# Reshaping an Antibody Fv Against a DUF1902 Domain-Containing Protein

Target, a DUF1902 domain-containing protein from Alphaproteobacteria: MTYEVQQFTICDGWVNTWTVHHEDGSSAPETFPTEEEALAALAEFLSEIEEEIAAGQRDEDEGYTSDEFRIAKAGAP

Starting antibody Fv, each chain numbered sequentially from its first residue: VH: QVQLVQSGAEVKKPGSSVKVSCKASGYNFKSDIIHWVRQAPGQGLEWIGYILPILDKEEYNQKFKDKATITADESTNTAYMELSSLRSEDTAVYYCARYDKTPLYWGQGTLVTVSS VL: DIQMTQSPSTLSASVGDRVTITCSASSSLDYVHWYQQKPGKAPKLLIYTVSNLESGVPARFSGSGSGTEFTLTISSLQPDDFATYYCHQSEESPTTFGQGTKVEVK

A model of the two together, with the target as the first chain:
Amino acid sequence: MTYEVQQFTICDGWVNTWTVHHEDGSSAPETFPTEEEALAALAEFLSEIEEEIAAGQRDEDEGYTSDEFRIAKAGAP
Amino acid sequence: QVQLVQSGAEVKKPGSSVKVSCKASGYNFKSDIIHWVRQAPGQGLEWIGYILPILDKEEYNQKFKDKATITADESTNTAYMELSSLRSEDTAVYYCARYDKTPLYWGQGTLVTVSS
Amino acid sequence: DIQMTQSPSTLSASVGDRVTITCSASSSLDYVHWYQQKPGKAPKLLIYTVSNLESGVPARFSGSGSGTEFTLTISSLQPDDFATYYCHQSEESPTTFGQGTKVEVK
């Protein structure tokens, strides 16, 4: 069983927008073996966005909030 | 370098409460998963729960759901665990531990002794 | 809850011995970790995800296993290695630990 980070999008609802690119040129949605790893990855992403805003590299209104994301089992509707 | 420094030992009476602190020094405390684990004298390790402040998320071992309350103060880089309705069987060393891409790195532990 | 059962519970050994500790899980796992704990100290991570050696851990420590059976091996026991060892699964909530294996002086 694997987990993914899903983002709410207006057009498609909750979708996994994160991609892993493999050495053979293929790609797949990024998944995590545990819920805890998915949570840590989301936390790191949000922290990086906050750092970009603090450094003036991103406008505050271009940030993200935790409500836009959820952890779901991979392949779940 | 990330370090977790916990508050000092406590001696408490049955029926009282205790609040243990865990101060993190390092970047991105807000994005850290902070676990709490206990170890009764001469016994093994038991997971209590965690907090992840940036997501406003806590999760508890069902065994401790009515015993422990885990919180965080992002302004002081400190996580807290409060234990309520203390009983003698709650006597243990309580550890905080962080997840940082690999499993758990631990604070030094806080001995809570519950004695009449 | 996933039960982690270690064997043996206590092991008497001499410096230089090859030490093997096993951990049996009640269901199949991929995410098993090993910790060392000395009296009065917090546990210290040795091996993560079955076989990966944590930075700063001596090469005499190794991990292996799959499915429900996992092993921590110390190839040549040193004086610093007398301690209690725990296996740990981080795959399913609640995360659980083995009961511990104490390695003591023979």

Every structure and every verdict on binding below is computed from a predicted interface; nothing here is measured.

## Round 1: heavy Leu55Ile, heavy Tyr99Pro, light Tyr31His

Under heavy Leu55Ile, heavy Tyr99Pro and light Tyr31His, the predicted affinity of this binder moves downward. The positions lie in CDR-H2, CDR-H3 and CDR-L1. Neither version docks reliably in the model, so no contacts can be compared. Proline stiffens a loop and removes an aromatic ring, which may contribute, but the three replacements cannot be separated. The starting design remains the current lead.

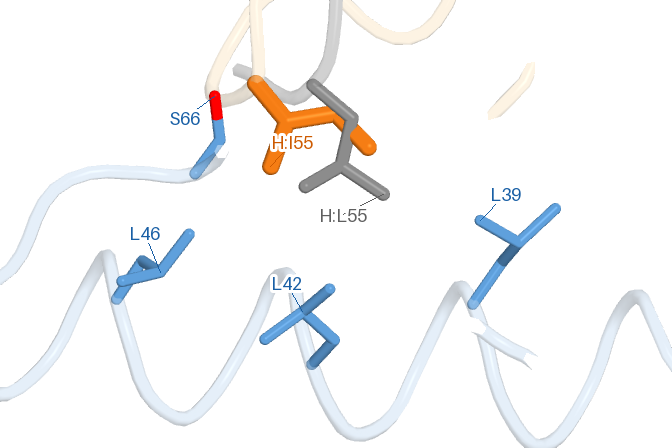
Heavy Leu55Ile beside target residues Leu39, Leu42, Leu46 and Ser66, with the old side chain gray, the new one orange and the target blue. Throughout, dashed lines are the polar contacts of just the one model drawn; some don't hold up in repeat predictions, and the text doesn't count them.

## Round 2: heavy Leu55Ile, heavy Lys101Leu, light Tyr31Trp

Consider heavy Leu55Ile again, now with heavy Lys101Leu in CDR-H3 and light Tyr31Trp in CDR-L1. Relative to the current lead, the predicted affinity is lowered. Lys101Leu trades a positive charge for a greasy side chain, and tryptophan is bulkier than tyrosine. With no dependable placement before or after, the model cannot say which change matters. The starting design stays in front.

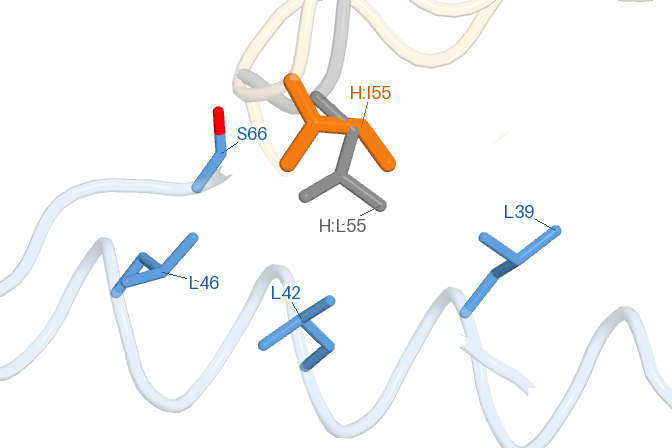
Heavy Leu55Ile beside target residues Leu39, Leu42, Leu46 and Ser66.

## Round 3: heavy Tyr50Ala, light Ser90Tyr, light Glu91Leu

The outcome of heavy Tyr50Ala, light Ser90Tyr and light Glu91Leu for engagement of the target is a predicted loss. Alanine strips CDR-H2 of a large aromatic side chain, while CDR-L3 gains a ring at 90 and gives up a negative charge at 91. The contacts are again unresolved, so the loss has no assignable cause. The lead does not change.

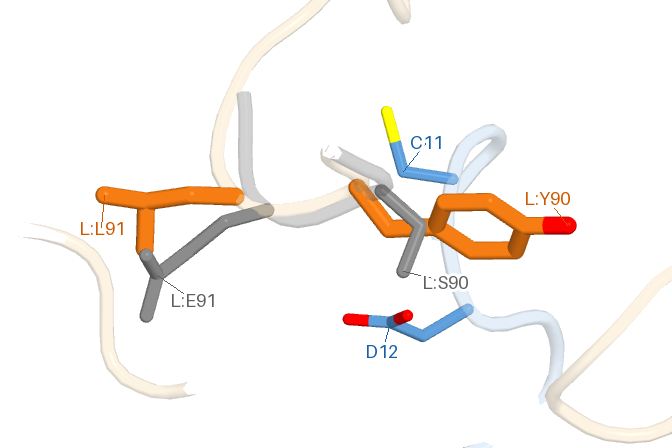
Light Ser90Tyr and Glu91Leu near target residues Cys11 and Asp12, with the old binder laid onto the new pose.

## Round 4: heavy Leu52Ile, heavy Ile54Val, light Tyr31Asn

Here's what heavy Leu52Ile, heavy Ile54Val and light Tyr31Asn do to this binder: they leave its predicted affinity about the same. The two CDR-H2 replacements are conservative, exchanging one branched greasy side chain for another. Tyr31Asn is more drastic, removing a ring from CDR-L1. Without a trustworthy pose, a small gain and a small loss could be cancelling unseen. The starting design is kept.

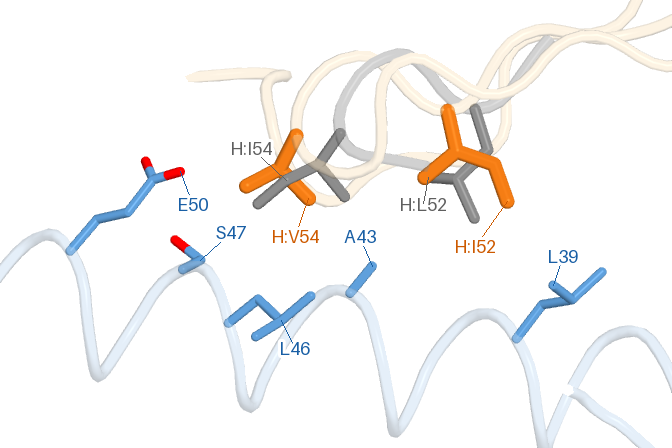
Heavy Ile54Val and Leu52Ile near target residues Leu39, Ala43, Leu46, Ser47 and Glu50.

## Round 5: heavy Ser31Asn, heavy Tyr50Phe

Under heavy Ser31Asn and heavy Tyr50Phe, the predicted affinity of this binder moves downward. Ser31 is in CDR-H1, and asparagine there is larger but still polar. Tyr50Phe keeps the ring in CDR-H2 and drops only its hydroxyl. That hydroxyl may matter, but the pose is too uncertain to show it, and Ser31Asn could equally be responsible. The lead stands.

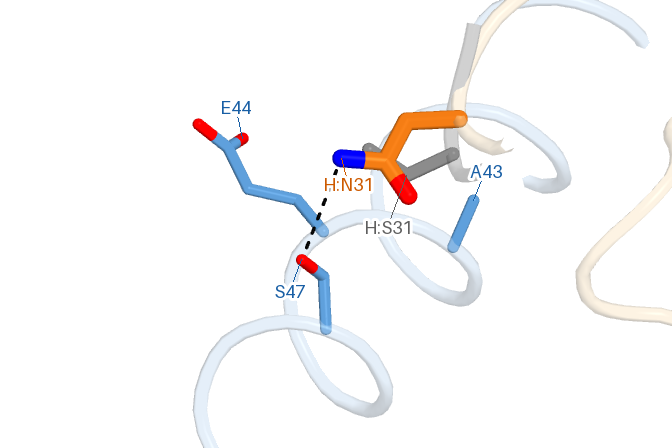
Heavy Ser31Asn near target residues Ala43, Glu44 and Ser47.

## Round 6: heavy Tyr99Met, light Ser90Pro

Consider heavy Tyr99Met and light Ser90Pro. Relative to the current lead, the predicted affinity of this binder is lowered. Methionine is flexible where tyrosine is flat and aromatic, and proline restricts the CDR-L3 backbone. Either could disturb binding, yet the model offers no firm contacts to decide between them. The starting design remains the lead.

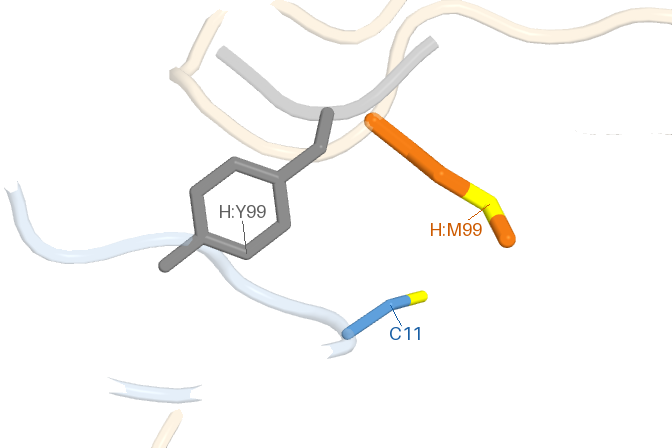
Heavy Tyr99Met near target residue Cys11, with the old binder laid onto the new pose.

## Round 7: light Leu29Ile, light Asp30Asn

The outcome of light Leu29Ile and light Asp30Asn for engagement of the target is a predicted improvement. Both sit in CDR-L1. Ile29 makes no lasting contact with the target, whereas the Asn30 side chain hydrogen-bonds to the backbone of the target's Met1 and Pro33 and rests against Pro33. A neutral amide may suit this spot better than a carboxylate, though the old contacts are unknown and the two changes arrive together. Both are carried forward in the new lead.

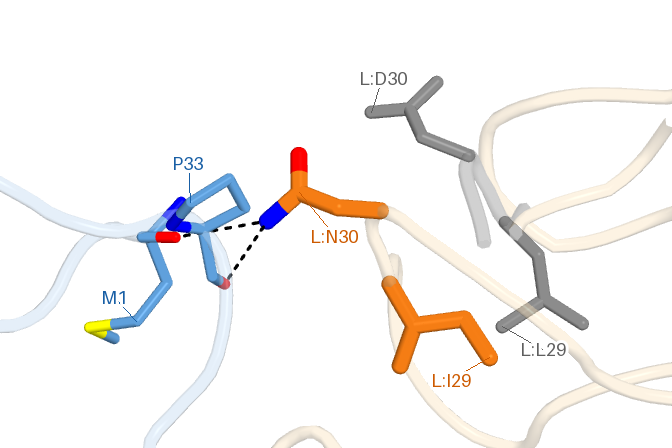
Light Asp30Asn and Leu29Ile near target residues Met1 and Pro33.

## Round 8: heavy Tyr50Met, light Glu92His

Here's what heavy Tyr50Met and light Glu92His do to this binder: they lower its predicted affinity by a large margin. In the lead, heavy Tyr50 lies against the target's Leu39, while light Glu92, in CDR-L3, hydrogen-bonds to Tyr3 and forms a salt bridge with Lys73. Histidine cannot supply the negative charge that pairs with Lys73, a likely part of the loss. The variant has no reliable pose of its own, and Tyr50Met may also contribute. The round 7 design stays the lead.

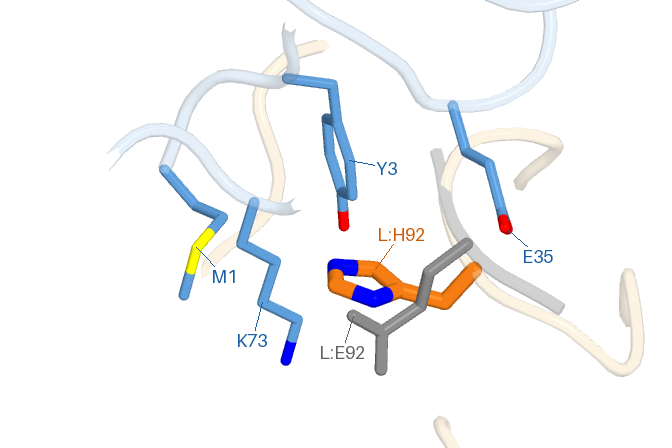
Light Glu92His near target residues Met1, Tyr3, Glu35 and Lys73, with the variant laid onto the earlier design's pose.

## Round 9: heavy Leu52Ile, light Tyr31Glu, light Ser90Asn

Under heavy Leu52Ile, light Tyr31Glu and light Ser90Asn, the predicted affinity of this binder moves sharply upward. Ile52 keeps its contact with the target's Leu39 but lets go of Ala43. Glu31 still touches Pro33 and Thr34, despite sitting near the like-charged Glu37. Asn90 retains the hydrogen bond to Glu36 and adds contact with Thr34, perhaps because its polar side chain reaches further than serine's. Elsewhere, heavy Leu55 meets Ala43, and the hydrogen bond to Tyr3 passes from light Glu92 to Glu91. No single replacement can claim the gain; all three join the new lead.

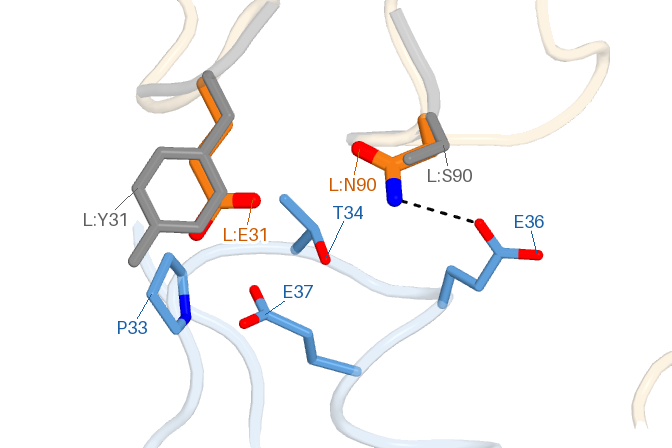
Light Tyr31Glu and Ser90Asn near target residues Pro33, Thr34, Glu36 and Glu37.

## Round 10: heavy Asn28Ser, heavy Ile52Leu, light Asn30Asp

Consider heavy Asn28Ser, heavy Ile52Leu and light Asn30Asp, the last two reversing earlier changes. Relative to the current lead, the predicted affinity is lowered by a large margin. Asn28, in CDR-H1, only grazed the target's Glu51, and Ser28 has no stable contact. Leu52 actually regains Ala43. Asp30, however, gives up its hydrogen bonds to the backbone of Met1 and Pro33, consistent with a preference for a neutral amide there. Heavy Leu55 also loses Ala43 and its backbone hydrogen bond to Ser66. The round 9 design remains the lead.

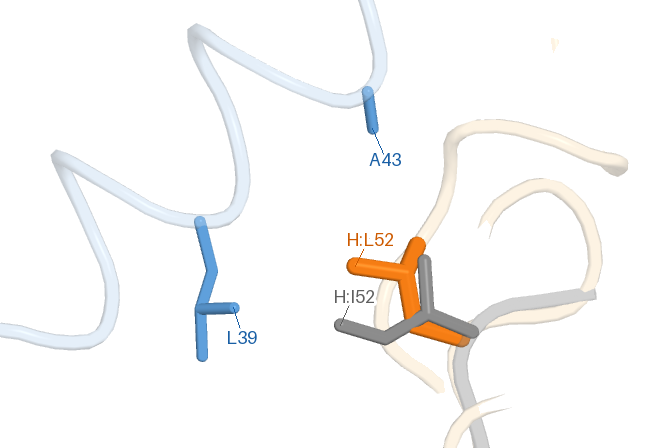
Heavy Ile52Leu near target residues Leu39 and Ala43.

## Round 11: heavy Tyr50Ile, heavy Ile52Arg

The outcome of heavy Tyr50Ile and heavy Ile52Arg for engagement of the target is a large predicted loss. Both original CDR-H2 side chains rest on the target's Leu39. Arginine brings a positive charge to that greasy contact, a plausible mismatch, while isoleucine removes the ring at 50. The variant does not dock dependably, so the two effects stay entangled. The lead is unchanged.

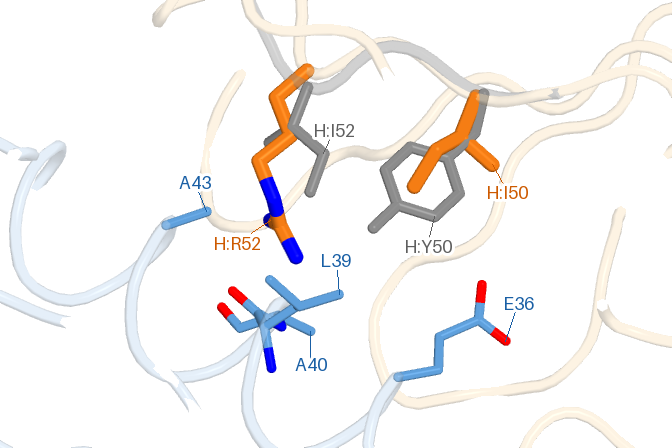
Heavy Ile52Arg and Tyr50Ile near target residues Glu36, Leu39, Ala40 and Ala43, with the variant laid onto the earlier design's pose.

## Round 12: light Asn90Leu, light Ser93Ile

Here's what light Asn90Leu and light Ser93Ile do to this binder: they lower its predicted affinity by a large margin. In CDR-L3, Leu90 still touches the target's Glu36 but loses the hydrogen bond to it, as well as contact with Thr34. Ile93 gives up the backbone hydrogen bond to Glu35 that Ser93 made. Greasy side chains are probably a poor match for these acidic neighbors. A hydrogen bond from light Glu92 to Tyr3 appears, while Glu91 loses its own. The round 9 design is retained.

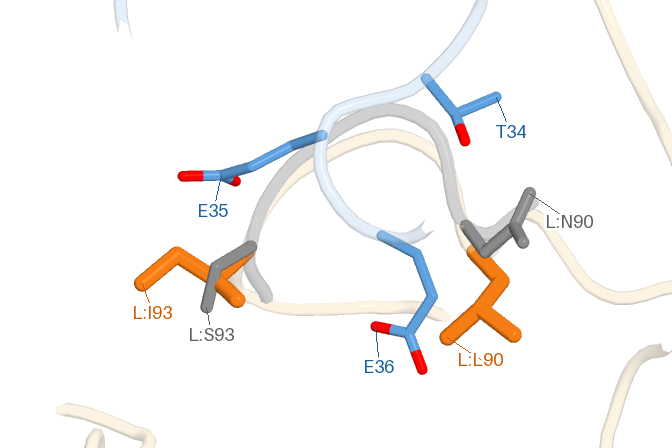
Light Asn90Leu and Ser93Ile near target residues Thr34, Glu35 and Glu36.

## Round 13: heavy Lys57Leu, light Glu91Asn, light Ser93Thr

Under heavy Lys57Leu, light Glu91Asn and light Ser93Thr, the predicted affinity of this binder moves upward. Leu57, in CDR-H2, has only a marginal contact with the target's Leu39, weaker than the lysine's. Asn91 keeps the backbone-to-backbone hydrogen bond with Glu35 and contact with Thr34, and hydrogen-bonds to Tyr3 through its backbone. Thr93 preserves the backbone hydrogen bond to Glu35 and adds one from its side chain, a plausible source of some of the gain. Glu92 again reaches Tyr3, though Asn90 leaves Thr34. All three replacements enter the new lead, their shares unresolved.

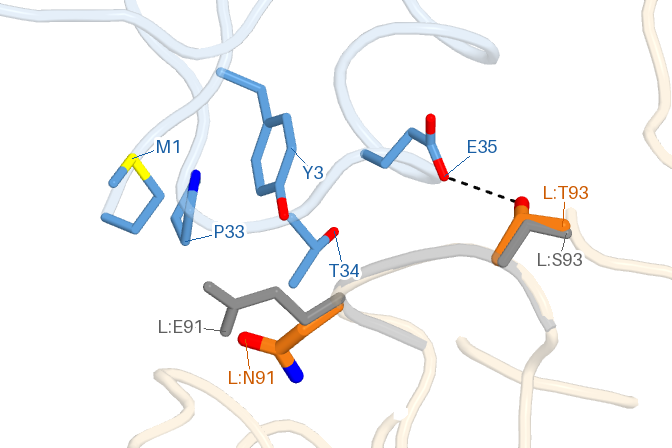
Light Glu91Asn and Ser93Thr near target residues Met1, Tyr3, Pro33, Thr34 and Glu35.

## Round 14: heavy Ser31Asn, heavy Ile33Leu, heavy Leu55Ser

Consider heavy Ser31Asn, heavy Ile33Leu and heavy Leu55Ser. Relative to the current lead, the predicted affinity is lowered by a large margin. Ser31 sits against the target's Ala43, and Ile33, also in CDR-H1, touches Glu36, Leu39 and Ala40. Leu55 meets Leu42 and hydrogen-bonds to Ser66 through its backbone. Small, polar serine probably covers Leu42 less well, but the variant lacks a dependable pose and three positions change together. The round 13 design stays the lead.

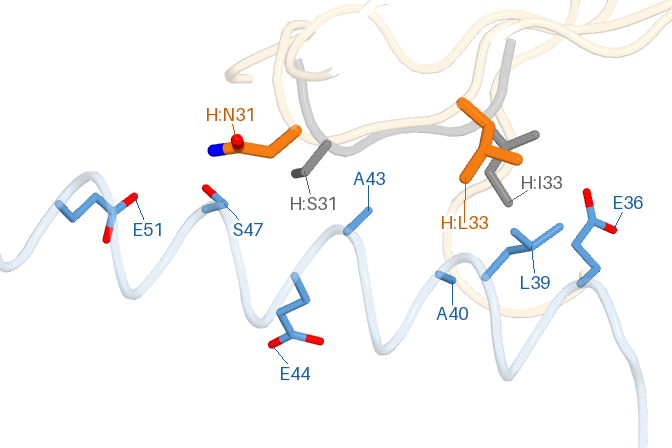
Heavy Ile33Leu and Ser31Asn near target residues Glu36, Leu39, Ala40, Ala43, Glu44, Ser47 and Glu51, with the variant laid onto the earlier design's pose.

## Round 15: heavy Ile54Tyr, light Asn91Tyr

The outcome of heavy Ile54Tyr and light Asn91Tyr for engagement of the target is a large predicted loss. Yet both tyrosines find partners. Tyr54 hydrogen-bonds to the backbone of the target's Leu46 and keeps Leu46, Ser47 and Glu50, losing Ala43. Tyr91 gains Met1 and Tyr3 contacts but loses the backbone hydrogen bond to Tyr3. Heavy Leu55 also gives up Leu42 and Ser66. The extra bulk may displace neighbors, though the contacts alone do not account for so large a drop. The lead holds.

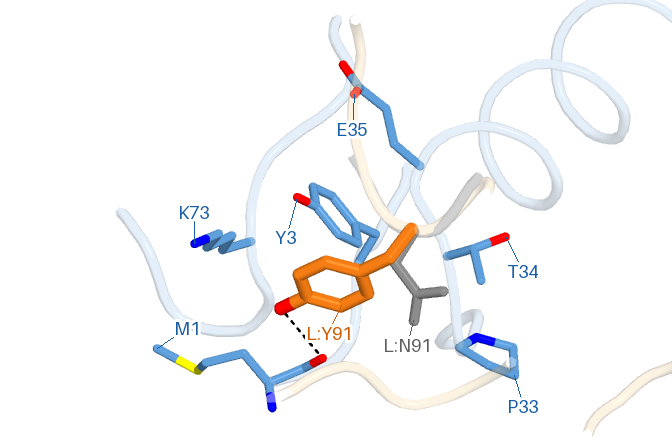
Light Asn91Tyr near target residues Met1, Tyr3, Pro33, Thr34, Glu35 and Lys73.

## Round 16: light Asn91Ala, light Glu92Ile

Here's what light Asn91Ala and light Glu92Ile do to this binder: they lower its predicted affinity by a large margin. Ala91 loses its hydrogen bonds to the target's Tyr3 and Glu35 and merely brushes Thr34. Ile92 cannot replace the glutamate's hydrogen bond to Tyr3, being nonpolar. The whole pose shifts, costing light Asn30 its contact with Pro33 and its hydrogen bond to Met1. Which replacement triggers the shift is unclear. The round 13 design remains the lead.

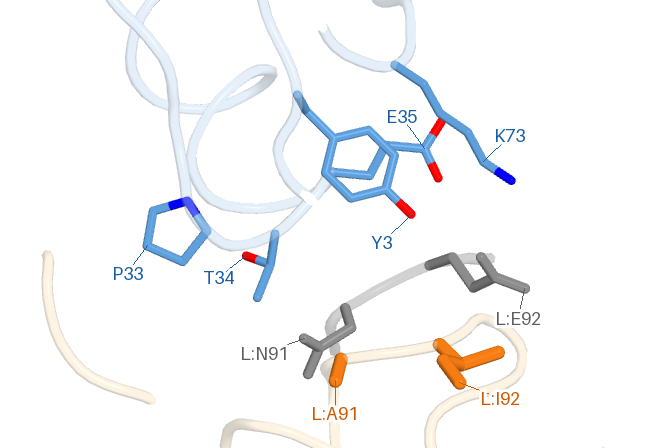
Light Asn91Ala and Glu92Ile near target residues Tyr3, Pro33, Thr34, Glu35 and Lys73.

## Round 17: light Asn30Asp, light Asn91Asp

Under light Asn30Asp and light Asn91Asp, the predicted affinity of this binder moves sharply downward. Asp30 loses the side-chain hydrogen bonds to the backbone of the target's Met1 and Pro33. Asp91 keeps only the backbone pairing with Glu35. Two added negative charges probably sit poorly beside this acidic stretch, although the two positions are not separated. The lead does not change.

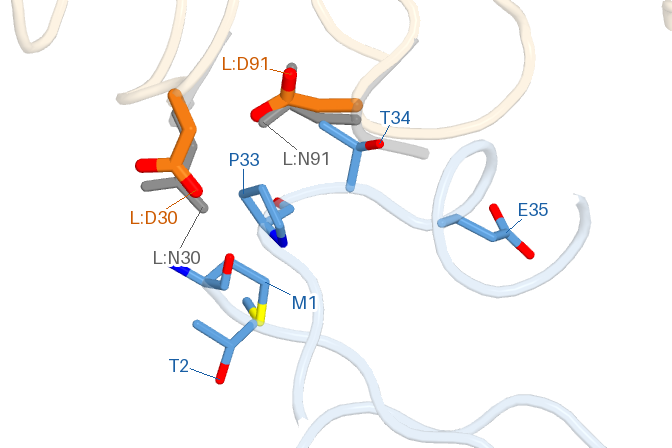
Light Asn91Asp and Asn30Asp near target residues Met1, Thr2, Pro33, Thr34 and Glu35.

## Round 18: heavy Ile33Phe, heavy Tyr50Lys, heavy Leu55Met

Consider heavy Ile33Phe, heavy Tyr50Lys and heavy Leu55Met. Relative to the current lead, the predicted affinity is lowered by a large margin. Lys50 places a charge where tyrosine met the target's Leu39, a likely mismatch, while Phe33 adds bulk and Met55 adds flexibility. No reliable pose survives to apportion the loss. The round 13 design is kept.

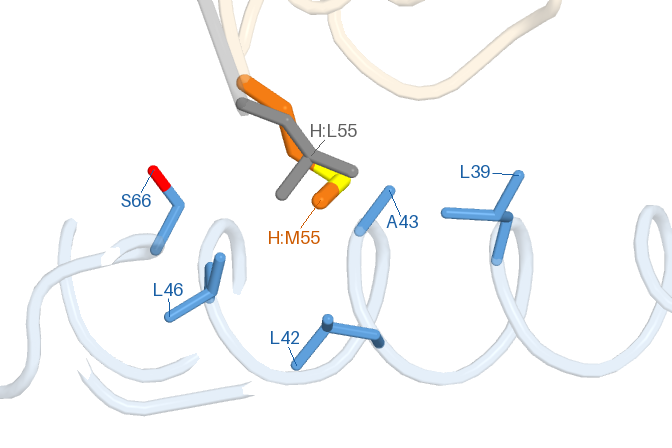
Heavy Leu55Met near target residues Leu39, Leu42, Ala43, Leu46 and Ser66.

## The Overall Best

The round 13 design finishes first, predicted to bind far better than the start. It carries heavy Leu52Ile and Lys57Leu, with light Leu29Ile, Asp30Asn, Tyr31Glu, Ser90Asn, Glu91Asn and Ser93Thr.

Final antibody Fv: VH: QVQLVQSGAEVKKPGSSVKVSCKASGYNFKSDIIHWVRQAPGQGLEWIGYIIPILDLEEYNQKFKDKATITADESTNTAYMELSSLRSEDTAVYYCARYDKTPLYWGQGTLVTVSS VL: DIQMTQSPSTLSASVGDRVTITCSASSSINEVHWYQQKPGKAPKLLIYTVSNLESGVPARFSGSGSGTEFTLTISSLQPDDFATYYCHQNNETPTTFGQGTKVEVK

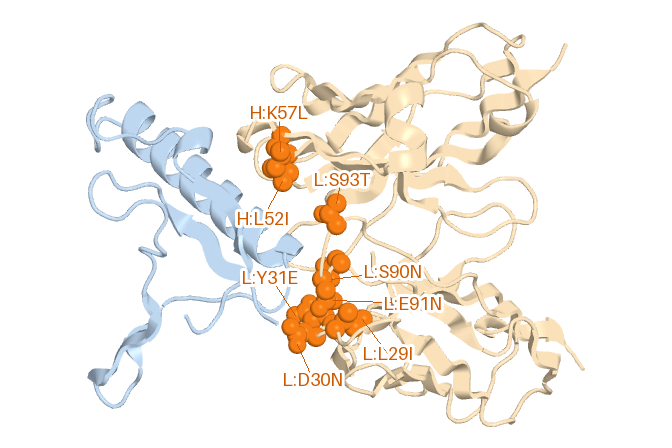
The whole final complex, with the target pale blue, the binder pale orange and the side chains that differ from the start as orange spheres.

## What This Target Wants from a Binder

The predictions favor a heavy chain that lays a mostly greasy surface on the target's helices. Ile33, Tyr50, Ile52, Ile54 and Leu55 cover Leu39, Ala43, Leu42 and Leu46, and Tyr99 adds contact with Glu36 and Ala40. Every replacement tried at 33, 50, 55 and 99 accompanies a loss, even conservative ones, so these side chains are best left alone, though none was tested by itself. Position 52 favors a greasy residue over arginine; the choice between isoleucine and leucine is less certain. Heavy Lys30, modelled in a salt bridge with Glu50, and His35, hydrogen-bonded to Glu36, are sensible to keep but untested.

The light chain needs polar side chains along Met1, Tyr3 and the stretch from Pro33 to Glu36. Asparagine is favored at 30, 90 and 91, threonine at 93, and the original glutamate at 92. Aspartate at 30 appears in two large losses, always in company. Greasy residues at 90 to 93 also coincide with losses. Glu31 belongs to the best design despite its nearness to Glu37, so negative charge is not uniformly harmful, and the contacts do not explain its success.

Avoid, then, charge against Leu39, greasy side chains in CDR-L3, and extra bulk where a smaller residue already fits. Because most replacements came in groups, these are leanings of the predictions, best checked one position at a time.